# Substitutions in a minibinder against a bacterial carboxypeptidase regulatory-like domain-containing protein

The target is a bacterial carboxypeptidase regulatory-like domain-containing protein.

Target sequence: MRKLLTAALLALTTPLMAAEATGSIAGAADAGAQIVVTNIGSGEIIGIMVRDDGTYRAEGLKPGRDRIVETGPHHAPREVGVNAGKESQVDLAARK

Starting binder sequence: MIKREFYFKIEDFDVEIIYYDNPSGKVEVYLEKDGRSTTFKIFGKPTPEQIYNLIKLAIKEFEQ

Modelled complex:
């Protein structure tokens, strides 16, 4: 119990109350793929899953410029701006 | 909180994978090579294969 509180406290001190200072990226991608999002300024990297219906959503992203790339040999990286309280729509399908 | 840790090398990186026993299914990965390091987080209850694929892609992003 108290160890969970310690972990939660570390999350609060690290992300600086991320709920109000974060944005999101969402859109279409290849079903079952994985996506890496990199904050270009900080170098912070996260991984997320594409749903079986071909949609994804990356939440809790610090504002700034992010590099986003889908797994697989045919996907070029995309650069996207993240703004606090907003969701950026980015389609990662290979034809774009 | 219960965590499990695994250590190995991938593409000359020292890699530590930390599984947290929590409802989110979050996984943290520590990557280190030549004194440079980063930690990245994976959400969505990834399988071991998905984690490996993500690590390979994250290494490419980190080396850029």
């Amino acid at each position: 119990m108290r160890k969970l509180l310690t972990a939660a406290l570390l999350a609060l001190t690290t992300p600086l109350m991320a709920a109000e200072a974060t944005g999101s990226i969402a859109g279409a991608a290849d079903a079952g793929a994985q996506i890496v999002v990199t904050n270009i300024g900080s170098g912070e990297i996260i991984g997320i899953m594409v749903r079986d219906d071909g949609t994804y959503r990356a939440e809790g992203l610090k504002p700034g410029r992010d590099r986003i790339v889908e797994t697989g040999p045919h996907h070029a990286p995309r650069e996207v701006g993240v703004n606090a309280g907003k969701e950026s729509q980015v389609d990662l399908a290979a034809r774009k | 909180m219960i965590k499990r840790e695994f250590y190995f090398k991938i593409e000359d990186f020292d890699v530590e994978i930390i599984y947290y026993d929590n409802p989110s299914g979050k996984v943290e990965v520590y990557l280190e090579k030549d004194g440079r390091s980063t930690t990245f987080k994976i959400f969505g209850k990834p399988t071991p294969e998905q984690i490996y694929n993500l690590i390979k892609l994250a290494i490419k992003e980190f080396e850029q």

None of these binders was made or assayed, and every structure and binding effect described here is a prediction.

## Q50E

Gln50, in the binder's helix, lay against the target's Gln34 and Met49. The first variant replaced it with glutamate.

This substitution was predicted to weaken binding severely, and the starting design was kept. The variant could not be placed reliably on the target. Glutamate has nearly the shape of glutamine, so the likely problem was its charge, which neither neighbor could offset.

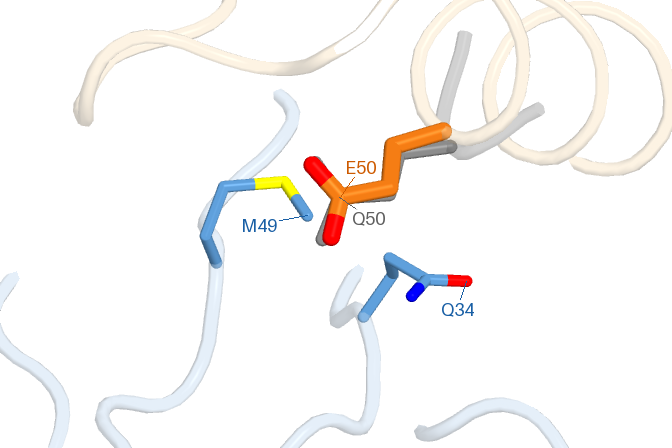
Q50E is shown beside target Gln34 and Met49, with the old side chain gray, the new one orange and the target's residues blue. These views use one predicted model apiece and draw its polar contacts as dashes; a bond that most other predictions lack is treated as absent in the text.

## L57V

Further along the helix, Leu57 rested on the target's Val36, Val69 and Thr71. It was shortened to valine.

The variant came out ahead in the prediction and became the best design so far. Val57 touched the same target residues, although a backbone hydrogen bond between binder Lys41 and target Ile45 disappeared. A smaller hydrophobic side chain may have let the helix settle more comfortably on this patch.

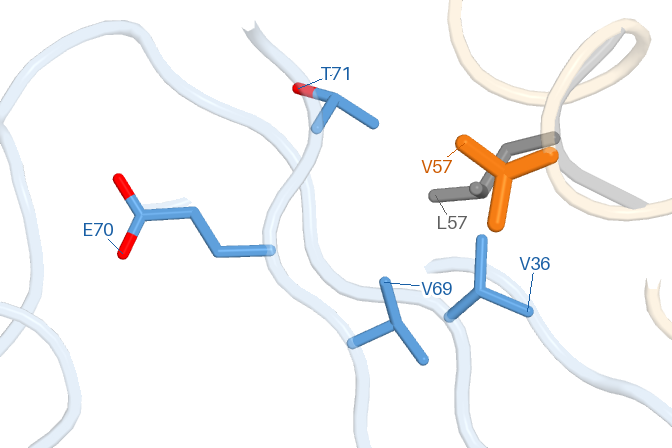
L57V is shown with target Val36, Val69 and Thr71.

## E61Y

Glu61, late in the binder's helix, formed a hydrogen bond with target Thr38 and a salt bridge with target Arg67. Tyrosine took its place.

The change was expected to hurt binding and was dropped. Tyr61 lay against target Val69 and Pro77, and binder Lys41 regained its backbone bond to target Ile45. However, binder Asn53 lost a hydrogen bond to target Gln34, and Val57 left target Val69. The ring's packing apparently could not replace the polar interactions of glutamate.

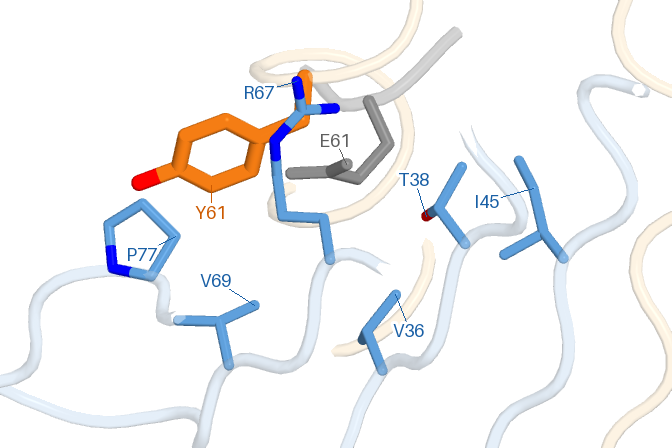
E61Y is shown among target Thr38, Arg67, Val69 and Pro77.

## G44T

Gly44, in the loop after the binder's fourth strand, only grazed target Met49. This variant put threonine there.

The prediction placed it far behind the best design so far, with no dependable bound arrangement. So slight a contact does not explain the effect. Glycine can adopt backbone angles that are difficult for other residues, and the loop may have needed that freedom.

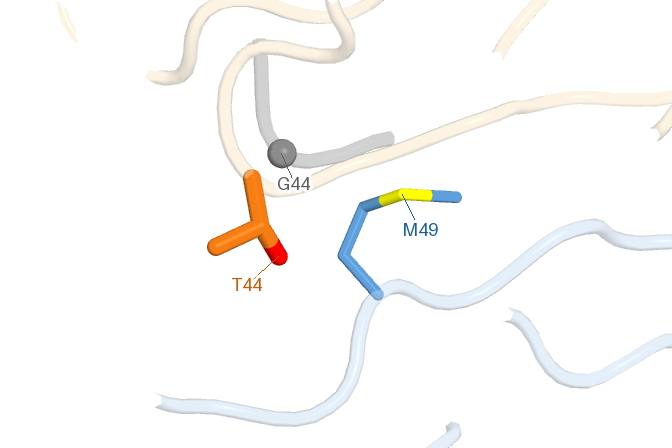
G44T is shown next to target Met49.

## L54I

In the best design so far, helix residue Leu54 packed against target Gln34. It was exchanged for its isomer, isoleucine.

This was predicted to strengthen binding, and the substitution was carried forward with L57V. Ile54 reached target Val36 and Gly47 as well as Gln34, while binder Ala58 came to rest on target Ile45. Isoleucine branches closer to the backbone than leucine, which probably gave it a better fit against the face of the target's strands.

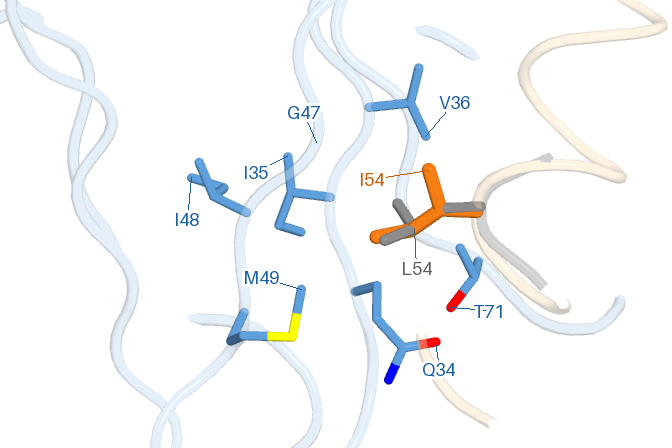
L54I is shown with target Gln34, Val36, Gly47 and their neighbors.

## E11D

Glu11, in a binder loop, had no persistent contact with the target. It was shortened to aspartate.

The substitution was predicted to be neutral and was not adopted. Asp11 also stayed clear of the target, so little effect from keeping the same charge on a shorter side chain was unsurprising.

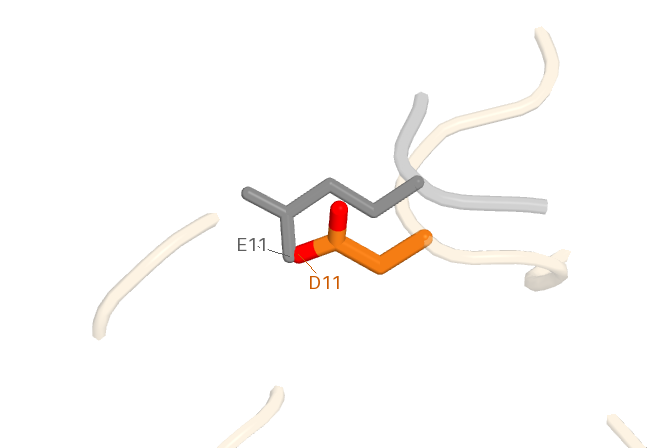
E11D is shown with no target residue near enough to draw.

## E61H

Histidine was tried in place of binder Glu61, the partner of target Thr38 and Arg67.

The variant was predicted to destabilize the complex strongly and was set aside. His61 merely brushed Thr38 and made no salt bridge. Binder Val57 also lost touch with target Val69, as did Ala58 with target Ile45. Without an acidic group to hold it, this end of the helix probably sat less snugly.

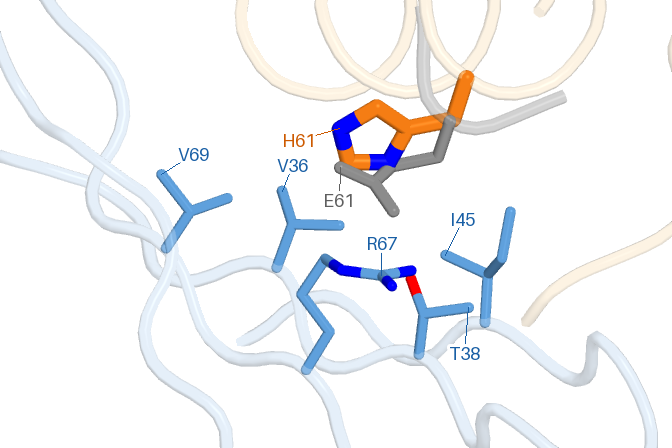
E61H is shown near target Thr38, Ile45, Arg67 and Val69.

## I42A

Ile42, on the binder's fourth strand, covered target Gly47. It lay between Lys41 and Phe43, whose backbones hydrogen-bonded to that glycine. The variant trimmed it to alanine.

A weaker complex was predicted, so isoleucine stayed. Ala42 still touched Gly47, but in the helix Val57 lost target Val69 and Glu61 lost its hydrogen bond to target Thr38. Those more distant changes suggest that isoleucine's hydrophobic bulk helped position the strand and helix together.

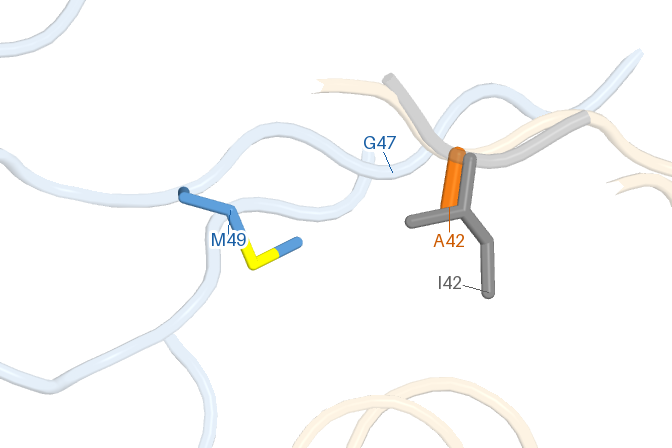
I42A is shown opposite target Gly47 and Met49.

## I54R

Binder Ile54, nestled against target Gln34, Val36 and Gly47, was changed to arginine.

This was predicted to be highly deleterious, and Ile54 was retained. No trustworthy bound structure emerged. The site had accommodated leucine and isoleucine, and it probably offered neither room for a long side chain nor an acidic partner for a buried positive charge.

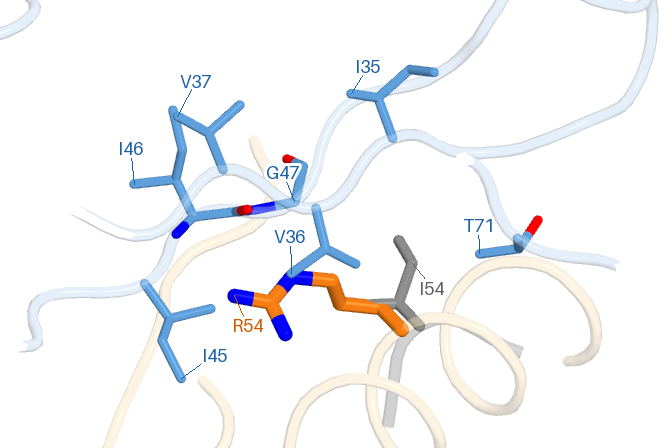
I54R is shown with the variant laid onto the earlier design's pose, near target Val36, Ile45 and Gly47.

## E61R

Arginine replaced binder Glu61, reversing the charge of the residue that bonded to target Thr38 and Arg67.

The variant fell far behind in the prediction and was discarded. Arg61 leaned on Thr38 but brought its positive charge close to Arg67. Contacts from binder Val57 to target Val69 and from Ala58 to target Ile45 vanished. Repulsion probably compounded the loss of the salt bridge, although histidine had already fared very poorly here.

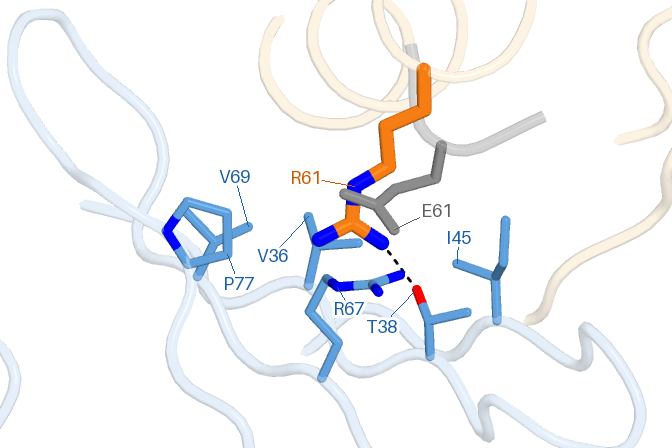
E61R is shown with target Thr38, Arg67 and the surrounding residues.

## E61D

Binder Glu61 was next changed to aspartate, which presented the same acidic group to target Thr38 and Arg67 on a shorter side chain.

Binding was predicted to weaken, and glutamate remained. Asp61 kept the hydrogen bond to Thr38 but formed no salt bridge, and binder Val57 slipped off target Val69. Negative charge alone seemed insufficient, with glutamate's extra length needed to engage Thr38 and Arg67 together.

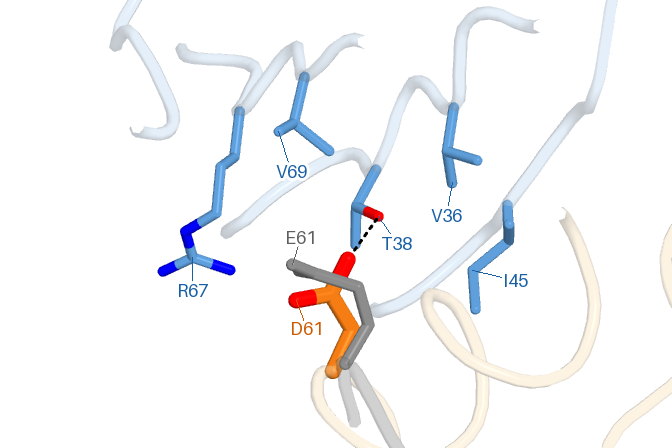
E61D is shown beside target Thr38, Arg67 and Val69.

## V57Y

Val57, packed against target Val36 and Val69 in the best design so far, was enlarged to tyrosine.

The larger residue was expected to hurt binding and was not kept. Tyr57 touched both valines, and binder Gln50 gained a hydrogen bond to the backbone of target Gly32. Meanwhile binder Asn53 came away from target Thr71, and Glu61 lost its bond to target Thr38. The ring may have nudged the helix aside, consistent with the earlier preference for valine over leucine.

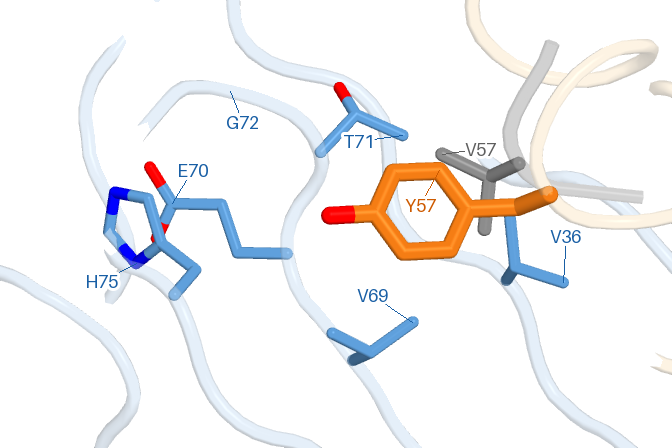
V57Y is shown with target Val36, Val69, Thr71 and His75.

## I42T

Binder Ile42, the strand residue over target Gly47, was replaced by threonine, which is similarly branched but smaller and polar.

The predicted loss of binding was large, and the substitution was dropped. Thr42 contacted target Gly47 and Met49, but binder Phe43 lost both its backbone bond to Gly47 and its packing on target Ile46. Val57 also left target Val69. Like alanine, threonine removed hydrophobic bulk, and its hydroxyl may have further disturbed the pairing of binder and target strands.

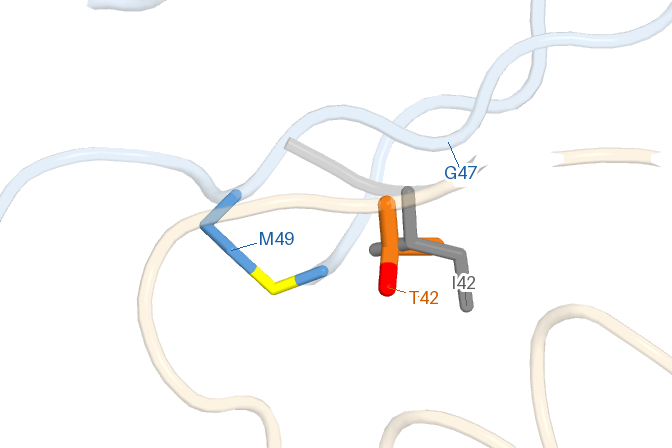
I42T is shown facing target Gly47 and Met49.

## G44Y

Tyrosine was introduced at binder Gly44, the loop residue in faint contact with target Met49.

This was predicted to destabilize the complex greatly, so glycine stayed. Tyr44 only skimmed target Met49 and Glu59, and binder Asn53 lost contact with target Thr71. These small shifts hardly account for the outcome. With threonine also faring badly, the likelier explanation was that the loop's backbone shape depended on glycine.

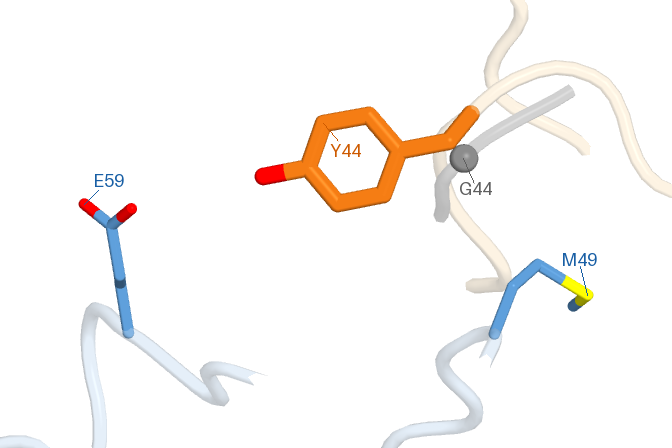
G44Y is shown near target Met49 and Glu59.

## M1S

Met1, at the binder's amino terminus, made no lasting contact with the target. It was changed to serine.

The substitution was predicted to be beneficial and joined L54I and L57V in the best design so far. Ser1 made no steady target contact either, so the interface offered no explanation for the gain.

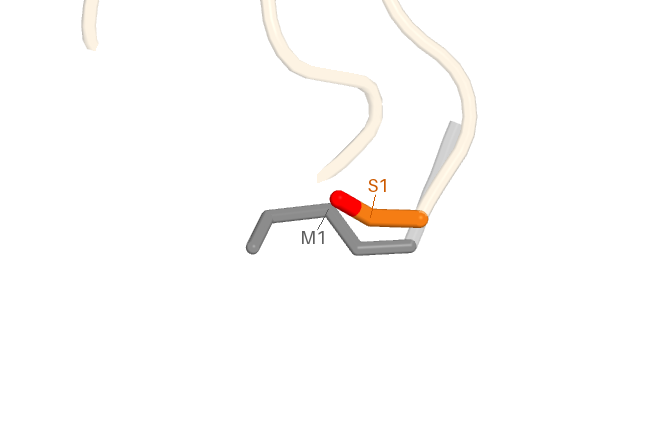
M1S is shown with no target residue close enough to appear.

## I54L

Binder Ile54, in contact with target Gln34, Val36 and Gly47, was returned to leucine, now with Ser1 present.

The reversion came out behind in the prediction, and isoleucine was kept. Leu54 packed only against Gln34, giving up Val36 and Gly47. This mirrored the earlier comparison and supported the inference that side-chain shape mattered here, even between equally large hydrophobic residues.

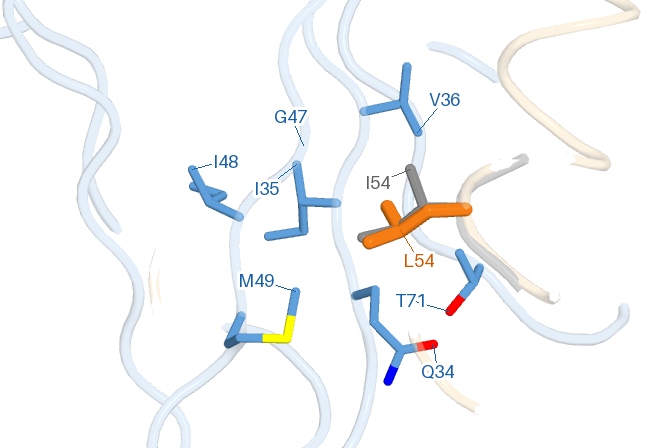
I54L is shown among target Gln34, Val36, Gly47 and nearby residues.

## K45H

Binder Lys45, the loop residue following Gly44, had no regular partner on the target. Histidine was substituted for it.

The prediction was essentially unchanged, and lysine remained. His45 likewise found no steady partner, and binder Phe43 lost its packing on target Ile46 at no evident cost. This position seemed more tolerant than the adjacent glycine.

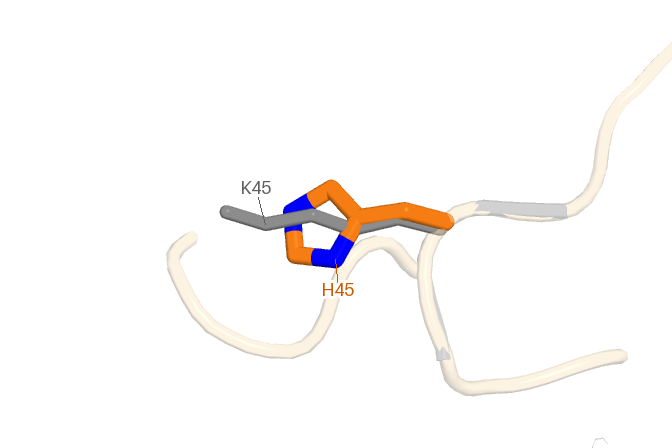
K45H is shown without target residues, none being close enough to draw.

## T39L

Thr39 sat on the binder's fourth strand without consistently touching the target. The variant placed leucine there.

The change was expected neither to help nor to hurt, and it was not carried forward. Leu39 gained no stable target contact. Binder Val57 lost its contact with target Val69, which suggests that this loss alone did not explain the poorer variants that shared it.

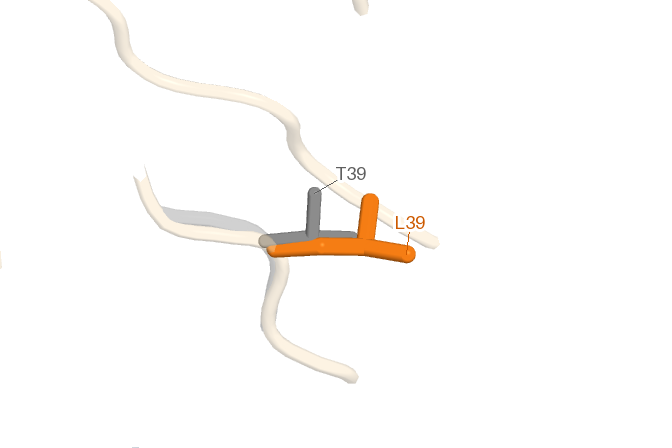
T39L is shown with no target residue within drawing range.

## The resulting design and what the target favors

The best design overall carried M1S, L54I and L57V. It came out far ahead of the starting binder in the prediction, and its interface was modelled with confidence.

Final binder sequence: SIKREFYFKIEDFDVEIIYYDNPSGKVEVYLEKDGRSTTFKIFGKPTPEQIYNIIKVAIKEFEQ

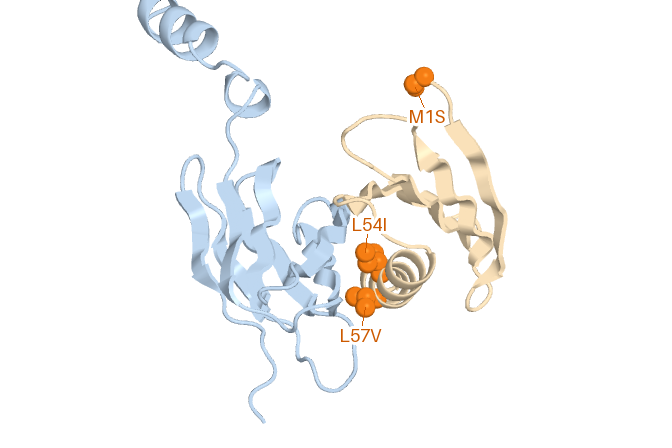
The whole final complex is shown with the target pale blue, the binder pale orange and the side chains that differ from the start as orange spheres.

The predictions favored a binder that paired a strand with the target's and laid a helix across the neighboring surface. On the strand, binder Lys41 and Phe43 made backbone hydrogen bonds to target Gly47. Phe40 covered target Ile45, and Phe43 covered target Ile46 and Ile48. Position 42 did best with a large hydrophobic residue, isoleucine, and position 44 with glycine. Beyond it, Pro46 rested on target Met49.

In the helix, the predictions favored neutral glutamine at 50 against target Gln34 and Met49, isoleucine at 54 against Gln34, Val36 and Gly47, and compact valine at 57 against Val36, Val69 and Thr71. Glutamate at 61 outperformed every replacement tried, reaching both target Thr38 and Arg67. Binder Asn53 and Gln64 added hydrogen bonds to target Gln34 and Arg67, respectively, and Ala58 touched target Ile45. These residues were never varied, nor were Phe40, Lys41, Phe43 and Pro46, so their side-chain preferences remain open.

The predictions argued against negative charge at binder position 50, positive charge at 54, bulk at 57, a small or polar residue at 42, and giving up Gly44 or Glu61. Away from the contact surface, positions 11, 39 and 45 each tolerated the substitution tried, and serine was favored at position 1 for reasons the contacts did not reveal.